# Mutational analysis of a nanobody designed against KdsC

The target was the bacterial 3-deoxy-D-manno-octulosonate 8-phosphate phosphatase KdsC.

Target sequence: MKNKIKNIKLIVLDVDGVLTNGKINMDSKGEEIKVFDVQDGYGLVLFKKAGFKTAILSARSAAAVTARAHDLKIDKVYQDAYPKINAYNCLLRDFQLTDEEVCFIGDDLPDLAVLRRVGLAVGVPNAVKEVHEVAHYVTQNAGGAGAVREVVELILKTQGKWEEILQSL

Starting nanobody (VHH), numbered sequentially rather than by an antibody scheme: EVKLVESGGGLVQPGGSLRLSCAASGSISGIQARGWYRQTPGKQRDLVADIGVGGRTDYGDSVKGRFTISRDNTKNTVYLQMNSLKPEDTAVYYCYGFDGAGREYWGQGTQVTVSS

All structures and effects described here were predicted, and none comes from a measurement.

## 1. R56G and F98Y

With R56G and F98Y, the modelled complex seemed far more loosely bound than that of the parent, here the starting design. Arg56, in the binder's CDR2, had hydrogen-bonded to the backbone of target Leu115, Arg116, Glu133 and Val134, and to His136. Phe98, in CDR3, had rested against target Met1, Lys2 and Ile5.

The variant could not be placed reliably on the target and was discarded. Glycine removes every side-chain interaction of the arginine, while tyrosine adds a hydroxyl at a largely nonpolar contact, so either could have contributed.

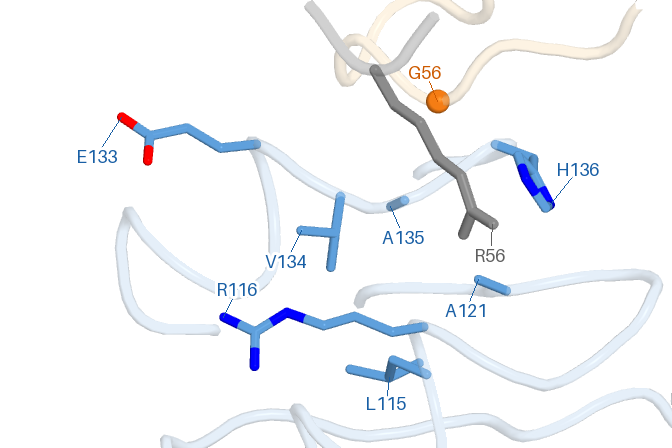
R56G near target Leu115, Arg116 and Glu133 to His136, with the old side chain in gray, the new one in orange and target residues in blue. Each close-up shows one of several predicted models, with close polar atoms joined by dashes; a bond that most other predictions lack is treated as absent in the text.

## 2. Q32V and F98W

With Q32V and F98W, the binder was predicted to grip the target much less well. In the parent, CDR1 residue Gln32 lay against target Tyr137 and hydrogen-bonded to the backbone of Val138. Valine is shorter and has no side-chain group to make that bond, and tryptophan may have been too bulky for the space Phe98 filled beside the target's N terminus. No dependable binding geometry emerged to test either idea, and the parent was kept.

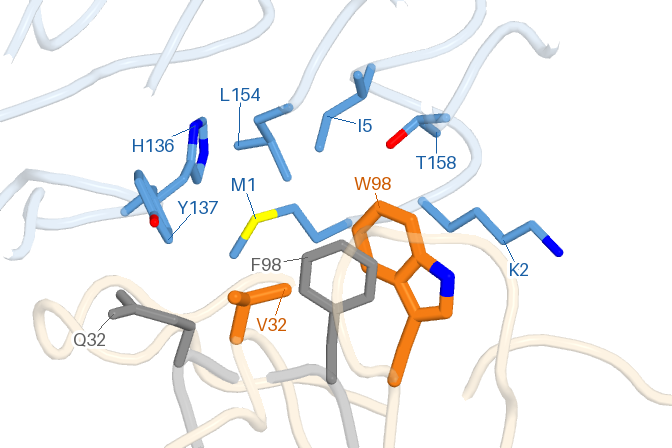
F98W and Q32V, shown with target Met1, Lys2, Ile5, Tyr137 and Leu154.

## 3. Q32M and D50S

The Q32M/D50S variant was predicted to lose affinity for the target. Methionine has about the reach of glutamine but lacks the amide that bonded to target Val138. In CDR2, serine removed the negative charge with which Asp50 had formed a salt bridge to target Lys4. The loss of two polar links was a plausible cause, although the variant's position on the target was uncertain. Neither mutation was retained.

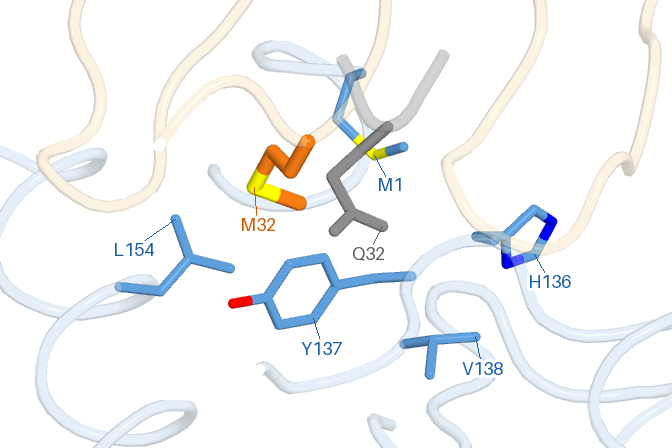
Q32M beside target His136, Tyr137 and Val138.

## 4. G54K and E104Y

For predicted binding to the target, G54K with E104Y was strongly detrimental. Gly54, in CDR2, had only grazed target His132 and Glu133, whereas Glu104, in CDR3, had lain against target Lys2 and paired with its charge. Tyrosine cannot form that salt bridge, and the two mutations together made the binder more positive toward a site that includes Lys2 and Lys4. This may have been unfavorable, but no trustworthy arrangement of the complex was obtained, and the parent stood.

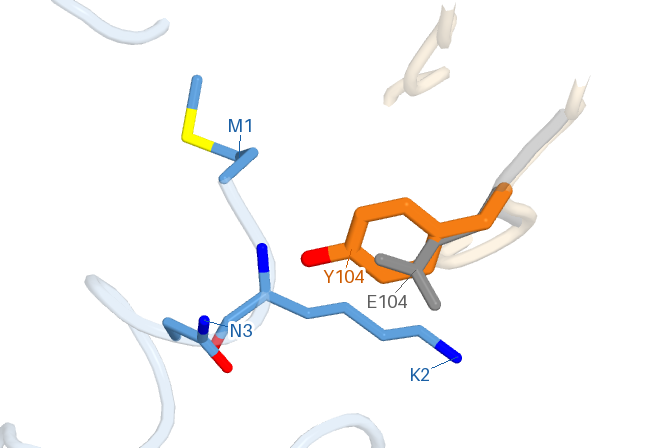
E104Y near target Met1, Lys2 and Asn3, with the variant overlaid on the parent's pose.

## 5. G54N and G55N

The G54N/G55N mutant looked like a large step backward in predicted binding and was dropped. Both CDR2 glycines had sat at the edge of the interface, Gly54 brushing target His132 and Glu133, and Gly55 only Glu133. Such marginal contacts did not explain the result, and the variant's own contacts could not be established. Two adjacent asparagines may have altered the turn leading into the binder's Arg56.

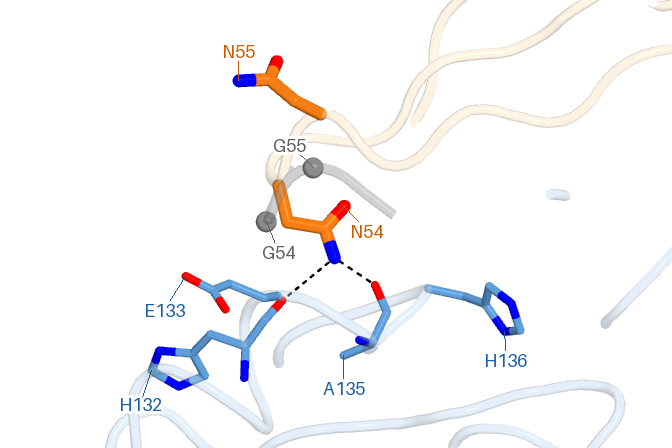
G54N and G55N beside target His132, Glu133, Ala135 and His136.

## 6. Q32V and R56V

With Q32V and R56V made, predicted binding was far poorer. The parent's Gln32 and Arg56 both used long polar side chains to reach the target backbone, the first at Val138 and the second at Leu115, Arg116 and Val134. Valine offers neither the length nor the hydrogen-bond donors, so the variant probably lost both attachments. It had no well-defined placement and was not pursued.

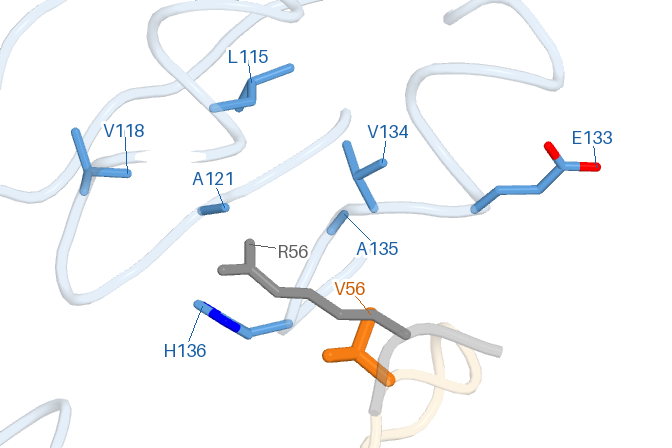
R56V with target Leu115 and Glu133 to His136.

## 7. Y96P

With Y96P, the modelled complex seemed much more loosely bound, and the parent was retained. Tyr96, at the base of the binder's CDR3, had hydrogen-bonded to the backbone of target Met1. Proline removed that bond, but it also lacks a backbone NH and fits poorly in a β-strand. Distortion of the strand leading to Phe98 was therefore a possible cause, though the variant's binding mode remained unresolved.

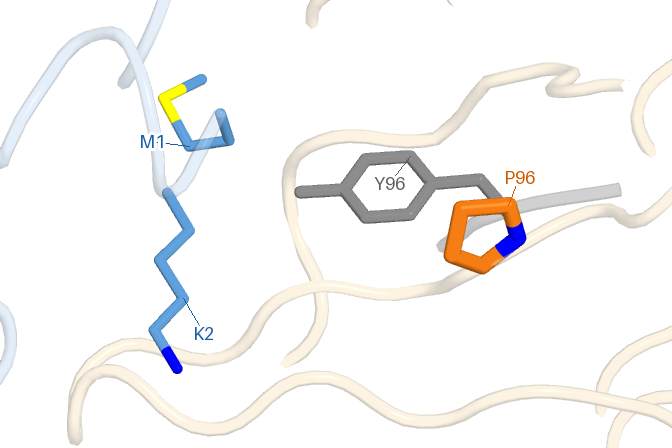
Y96P near target Met1 and Lys2.

## 8. Q32S and D58S

With Q32S and D58S, the binder was expected to hold the target far less well. Both parent residues had hydrogen-bonded to the same target loop, Gln32 to the Val138 backbone and CDR2 residue Asp58 to His136. Serine is polar but may have been too short to reach either partner. The prediction gave no credible orientation for this variant, and it was set aside.

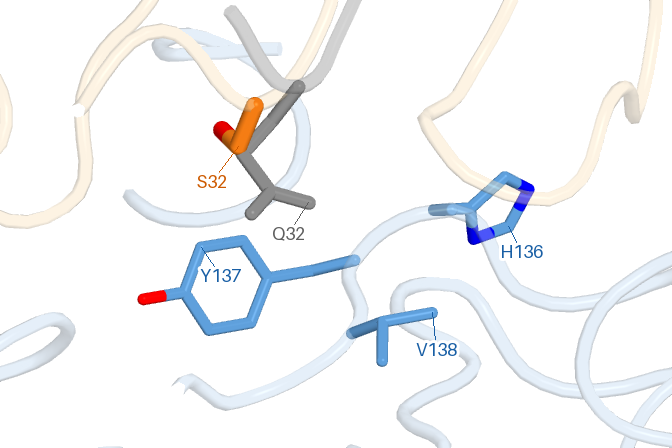
Q32S beside target His136, Tyr137 and Val138.

## 9. G100S

The G100S variant was predicted to gain affinity for the target. Gly100, in CDR3, had contributed only a hydrogen bond from its backbone to target Tyr137. Serine kept that bond, made close contact with Tyr137 and Gln140, and added a hydrogen bond to Gln140. A small hydroxyl-bearing side chain apparently suited this polar stretch of loop, extending the interface without displacing the existing bond. The variant became the parent.

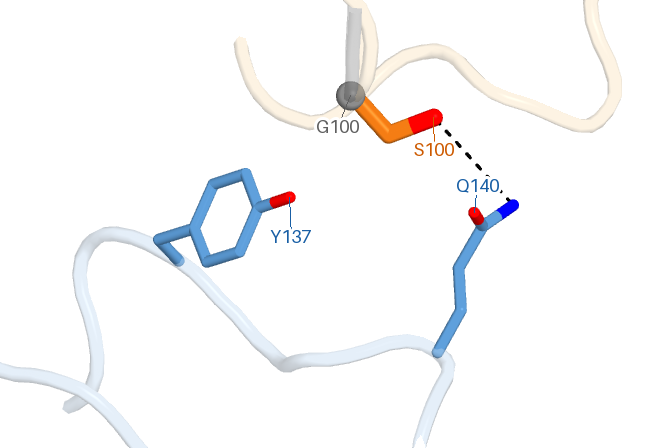
G100S with target Tyr137 and Gln140.

## 10. R34M and G52A

For predicted binding, R34M with G52A was beneficial. Neither Arg34 in CDR1 nor Gly52 in CDR2 had touched the target consistently. Met34 did not either, but the methyl group of Ala52 settled against target His136, which the binder's Arg56 and Asp58 already engaged.

Filling this small gap was the most visible explanation. An indirect effect of removing the positive charge at position 34 could not be excluded, because the mutations were not tested separately. Both were carried into the new parent.

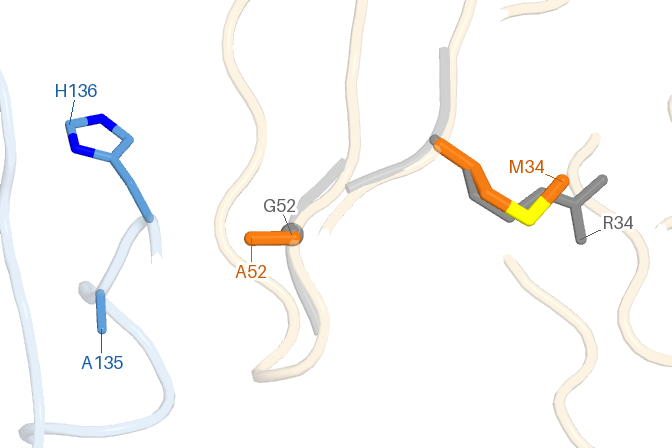
G52A and R34M, shown with target Ala135 and His136.

## 11. G54P

The G54P mutant looked like a major setback in predicted binding. Pro54 reached target Val138, and elsewhere the binder's Ala33 met target Met1 while Phe98 met Thr158. However, binder Val53 left Val138, Gln32 lost its hydrogen bond to the Val138 backbone, and Ser100 lost its backbone bond to Tyr137.

The rigid proline may have changed how CDR2 sat on the target, trading two well-placed hydrogen bonds for nonpolar contacts that did not compensate. The parent was unchanged.

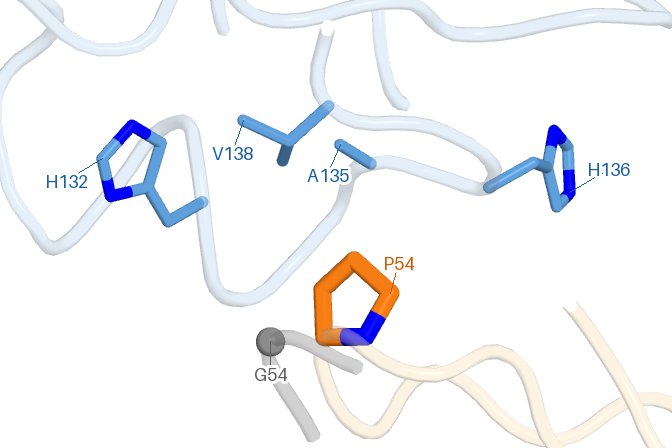
G54P among target His132, Ala135, His136 and Val138.

## 12. Y96K and S100E

With Y96K and S100E made, binding was likely to be much poorer, according to the prediction. In this parent, Tyr96 lay against target Met1 and hydrogen-bonded to the backbone of Met1 and Lys2, whereas Lys96 made no persistent contact. Glu100 kept the backbone bond to target Tyr137 and hydrogen-bonded to Gln140, but no longer fitted against Tyr137 as serine had.

A positive charge near the target's lysine-rich N terminus, or the poorer fit at position 100, could have been responsible. Both mutations were discarded.

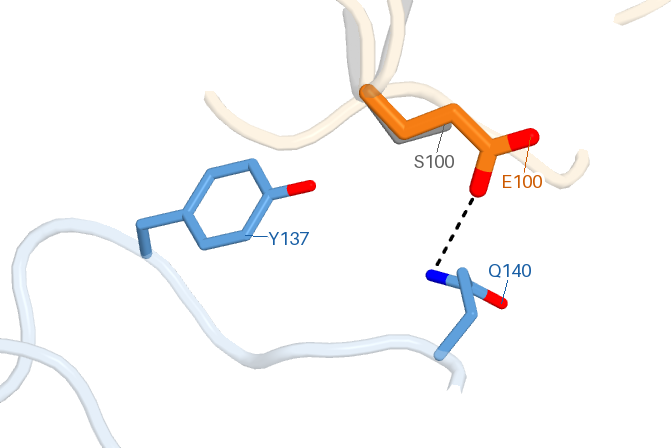
S100E with target Tyr137 and Gln140.

## 13. G54S

With G54S, the modelled complex seemed far less tightly bound, and the parent was kept. The glycine had made only glancing contact with target His132 and Glu133, and the serine variant could not be positioned with any certainty. The contacts did not explain so large an effect from so small a side chain.

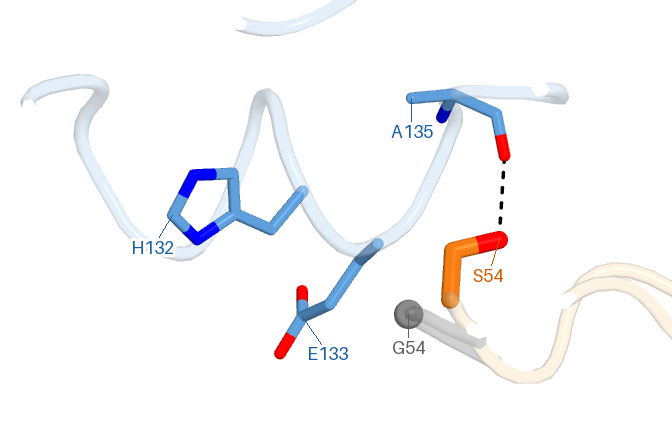
G54S near target His132, Glu133 and Ala135.

## 14. Q32M and R56F

With Q32M and R56F, the binder's predicted grip on the target was much weaker. Met32 touched target Tyr137 and Leu154 but lost the bond to Val138. Phe56 contacted only target His136, giving up the arginine's hydrogen bonds to Leu115, Glu133, Val134 and His136.

The binder shifted on the target. Its Asp50 gained a bond to the Met1 backbone and Phe98 reached Thr158, but Ala52 left His136, Val53 left Val138, and Ser100 lost its backbone bond to Tyr137. Nonpolar side chains of similar size apparently could not replace the polar groups that had fixed its orientation, and the variant was rejected.

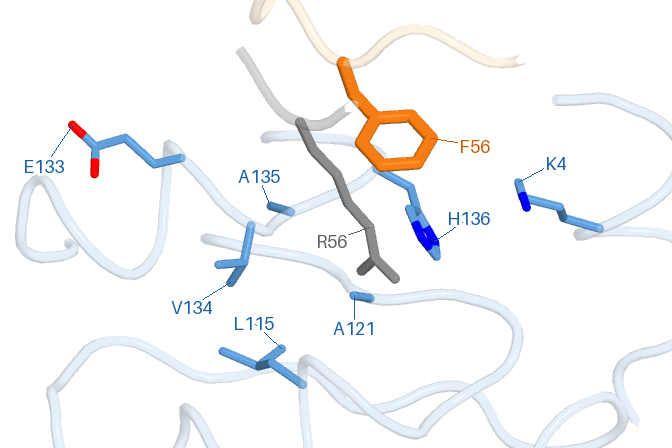
R56F with target Leu115 and Glu133 to His136.

## 15. Q32V and Y96W

The Q32V/Y96W variant was predicted to lose much of the parent's affinity. Valine again removed the amide that bonded to the target's Val138 backbone. Tryptophan kept position 96 aromatic, but replaced the tyrosine hydroxyl with a larger ring that may have crowded target Met1. Without a reliable model of the bound variant, neither explanation could be checked, and the parent remained.

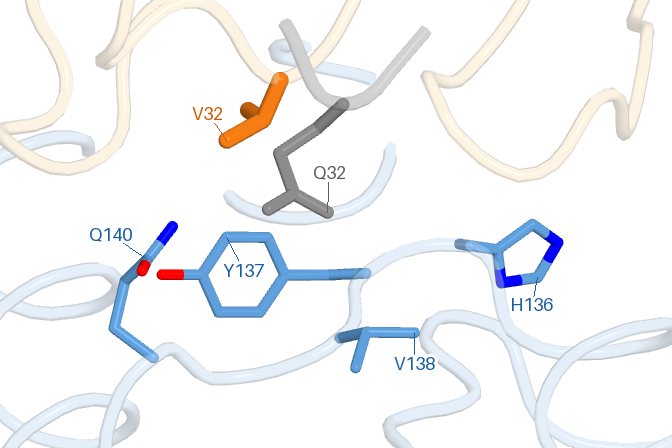
Q32V beside target Tyr137, Val138 and Gln140.

## 16. G54Y and Y96T

For predicted binding, G54Y with Y96T was beneficial, and both mutations were kept. Tyr54 lay against target His132 and Val138, where glycine had offered almost no surface. Thr96 gave up the tyrosine's contacts with target Met1 and Lys2. The binder's Ala33 now touched Met1, and Val53 no longer met Val138.

A broad aromatic ring may have bridged His132 and Val138 in a way that lysine, asparagine, proline and serine could not, although its effect was not separated from that of Y96T. The result also showed that the Tyr96 hydrogen bonds were dispensable in this setting, so the earlier losses involving that position may have owed more to the incoming residues or the accompanying mutations.

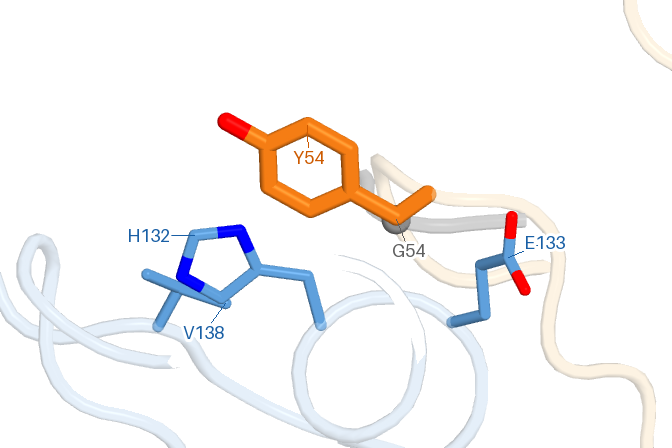
G54Y with target His132, Glu133 and Val138.

## Final design

The best design carried R34M, G52A, G54Y, Y96T and G100S. It was predicted to bind far better than the starting nanobody, and its interface was modelled with confidence.

Final sequence: EVKLVESGGGLVQPGGSLRLSCAASGSISGIQAMGWYRQTPGKQRDLVADIAVYGRTDYGDSVKGRFTISRDNTKNTVYLQMNSLKPEDTAVYYCTGFDSAGREYWGQGTQVTVSS

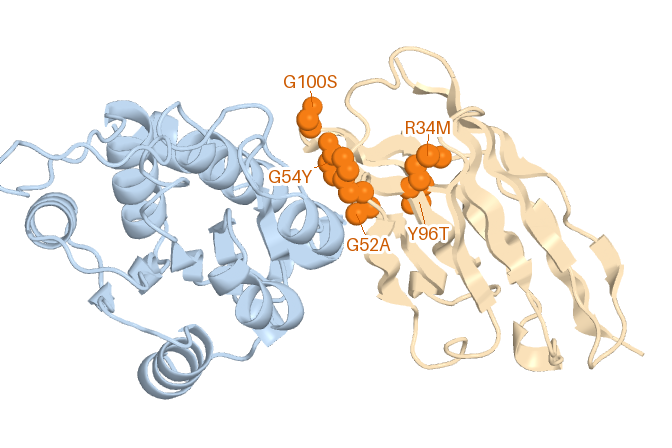
The whole final complex, with the target in pale blue, the binder in pale orange and side chains that differ from the start as orange spheres.

## What the predictions favored against KdsC

The predictions favored a binder that held both the target's His132 to Gln140 segment and its N terminus. Along the first, long hydrogen-bonding side chains carried the interface: binder Arg56 engaged His136 and the backbone of Leu115 and Val134, and Gln32 reached the Val138 backbone. Around them, the favored designs had a small nonpolar residue at 52 against His136, an aromatic ring at 54 across His132 and Val138, and a small polar residue at 100 beside Tyr137 and Gln140.

At the target's N terminus, acidic binder residues met the lysines, with Asp50 and Asp58 pairing with Lys4 and Glu104 lying against Lys2. Asp58 also bonded to His136. Phe98 provided a hydrophobic contact with Met1, Lys2, Ile5 and Leu154, supported by Ala33 against Met1, while position 96 needed no direct contact.

The predictions disfavored short or nonpolar replacements at 32 and 56, loss of the acidic residues, larger aromatics at 98, proline at 54 or 96, and serine at 54. Only the proline and serine cases were tested alone, so the other cautions rest on paired mutations.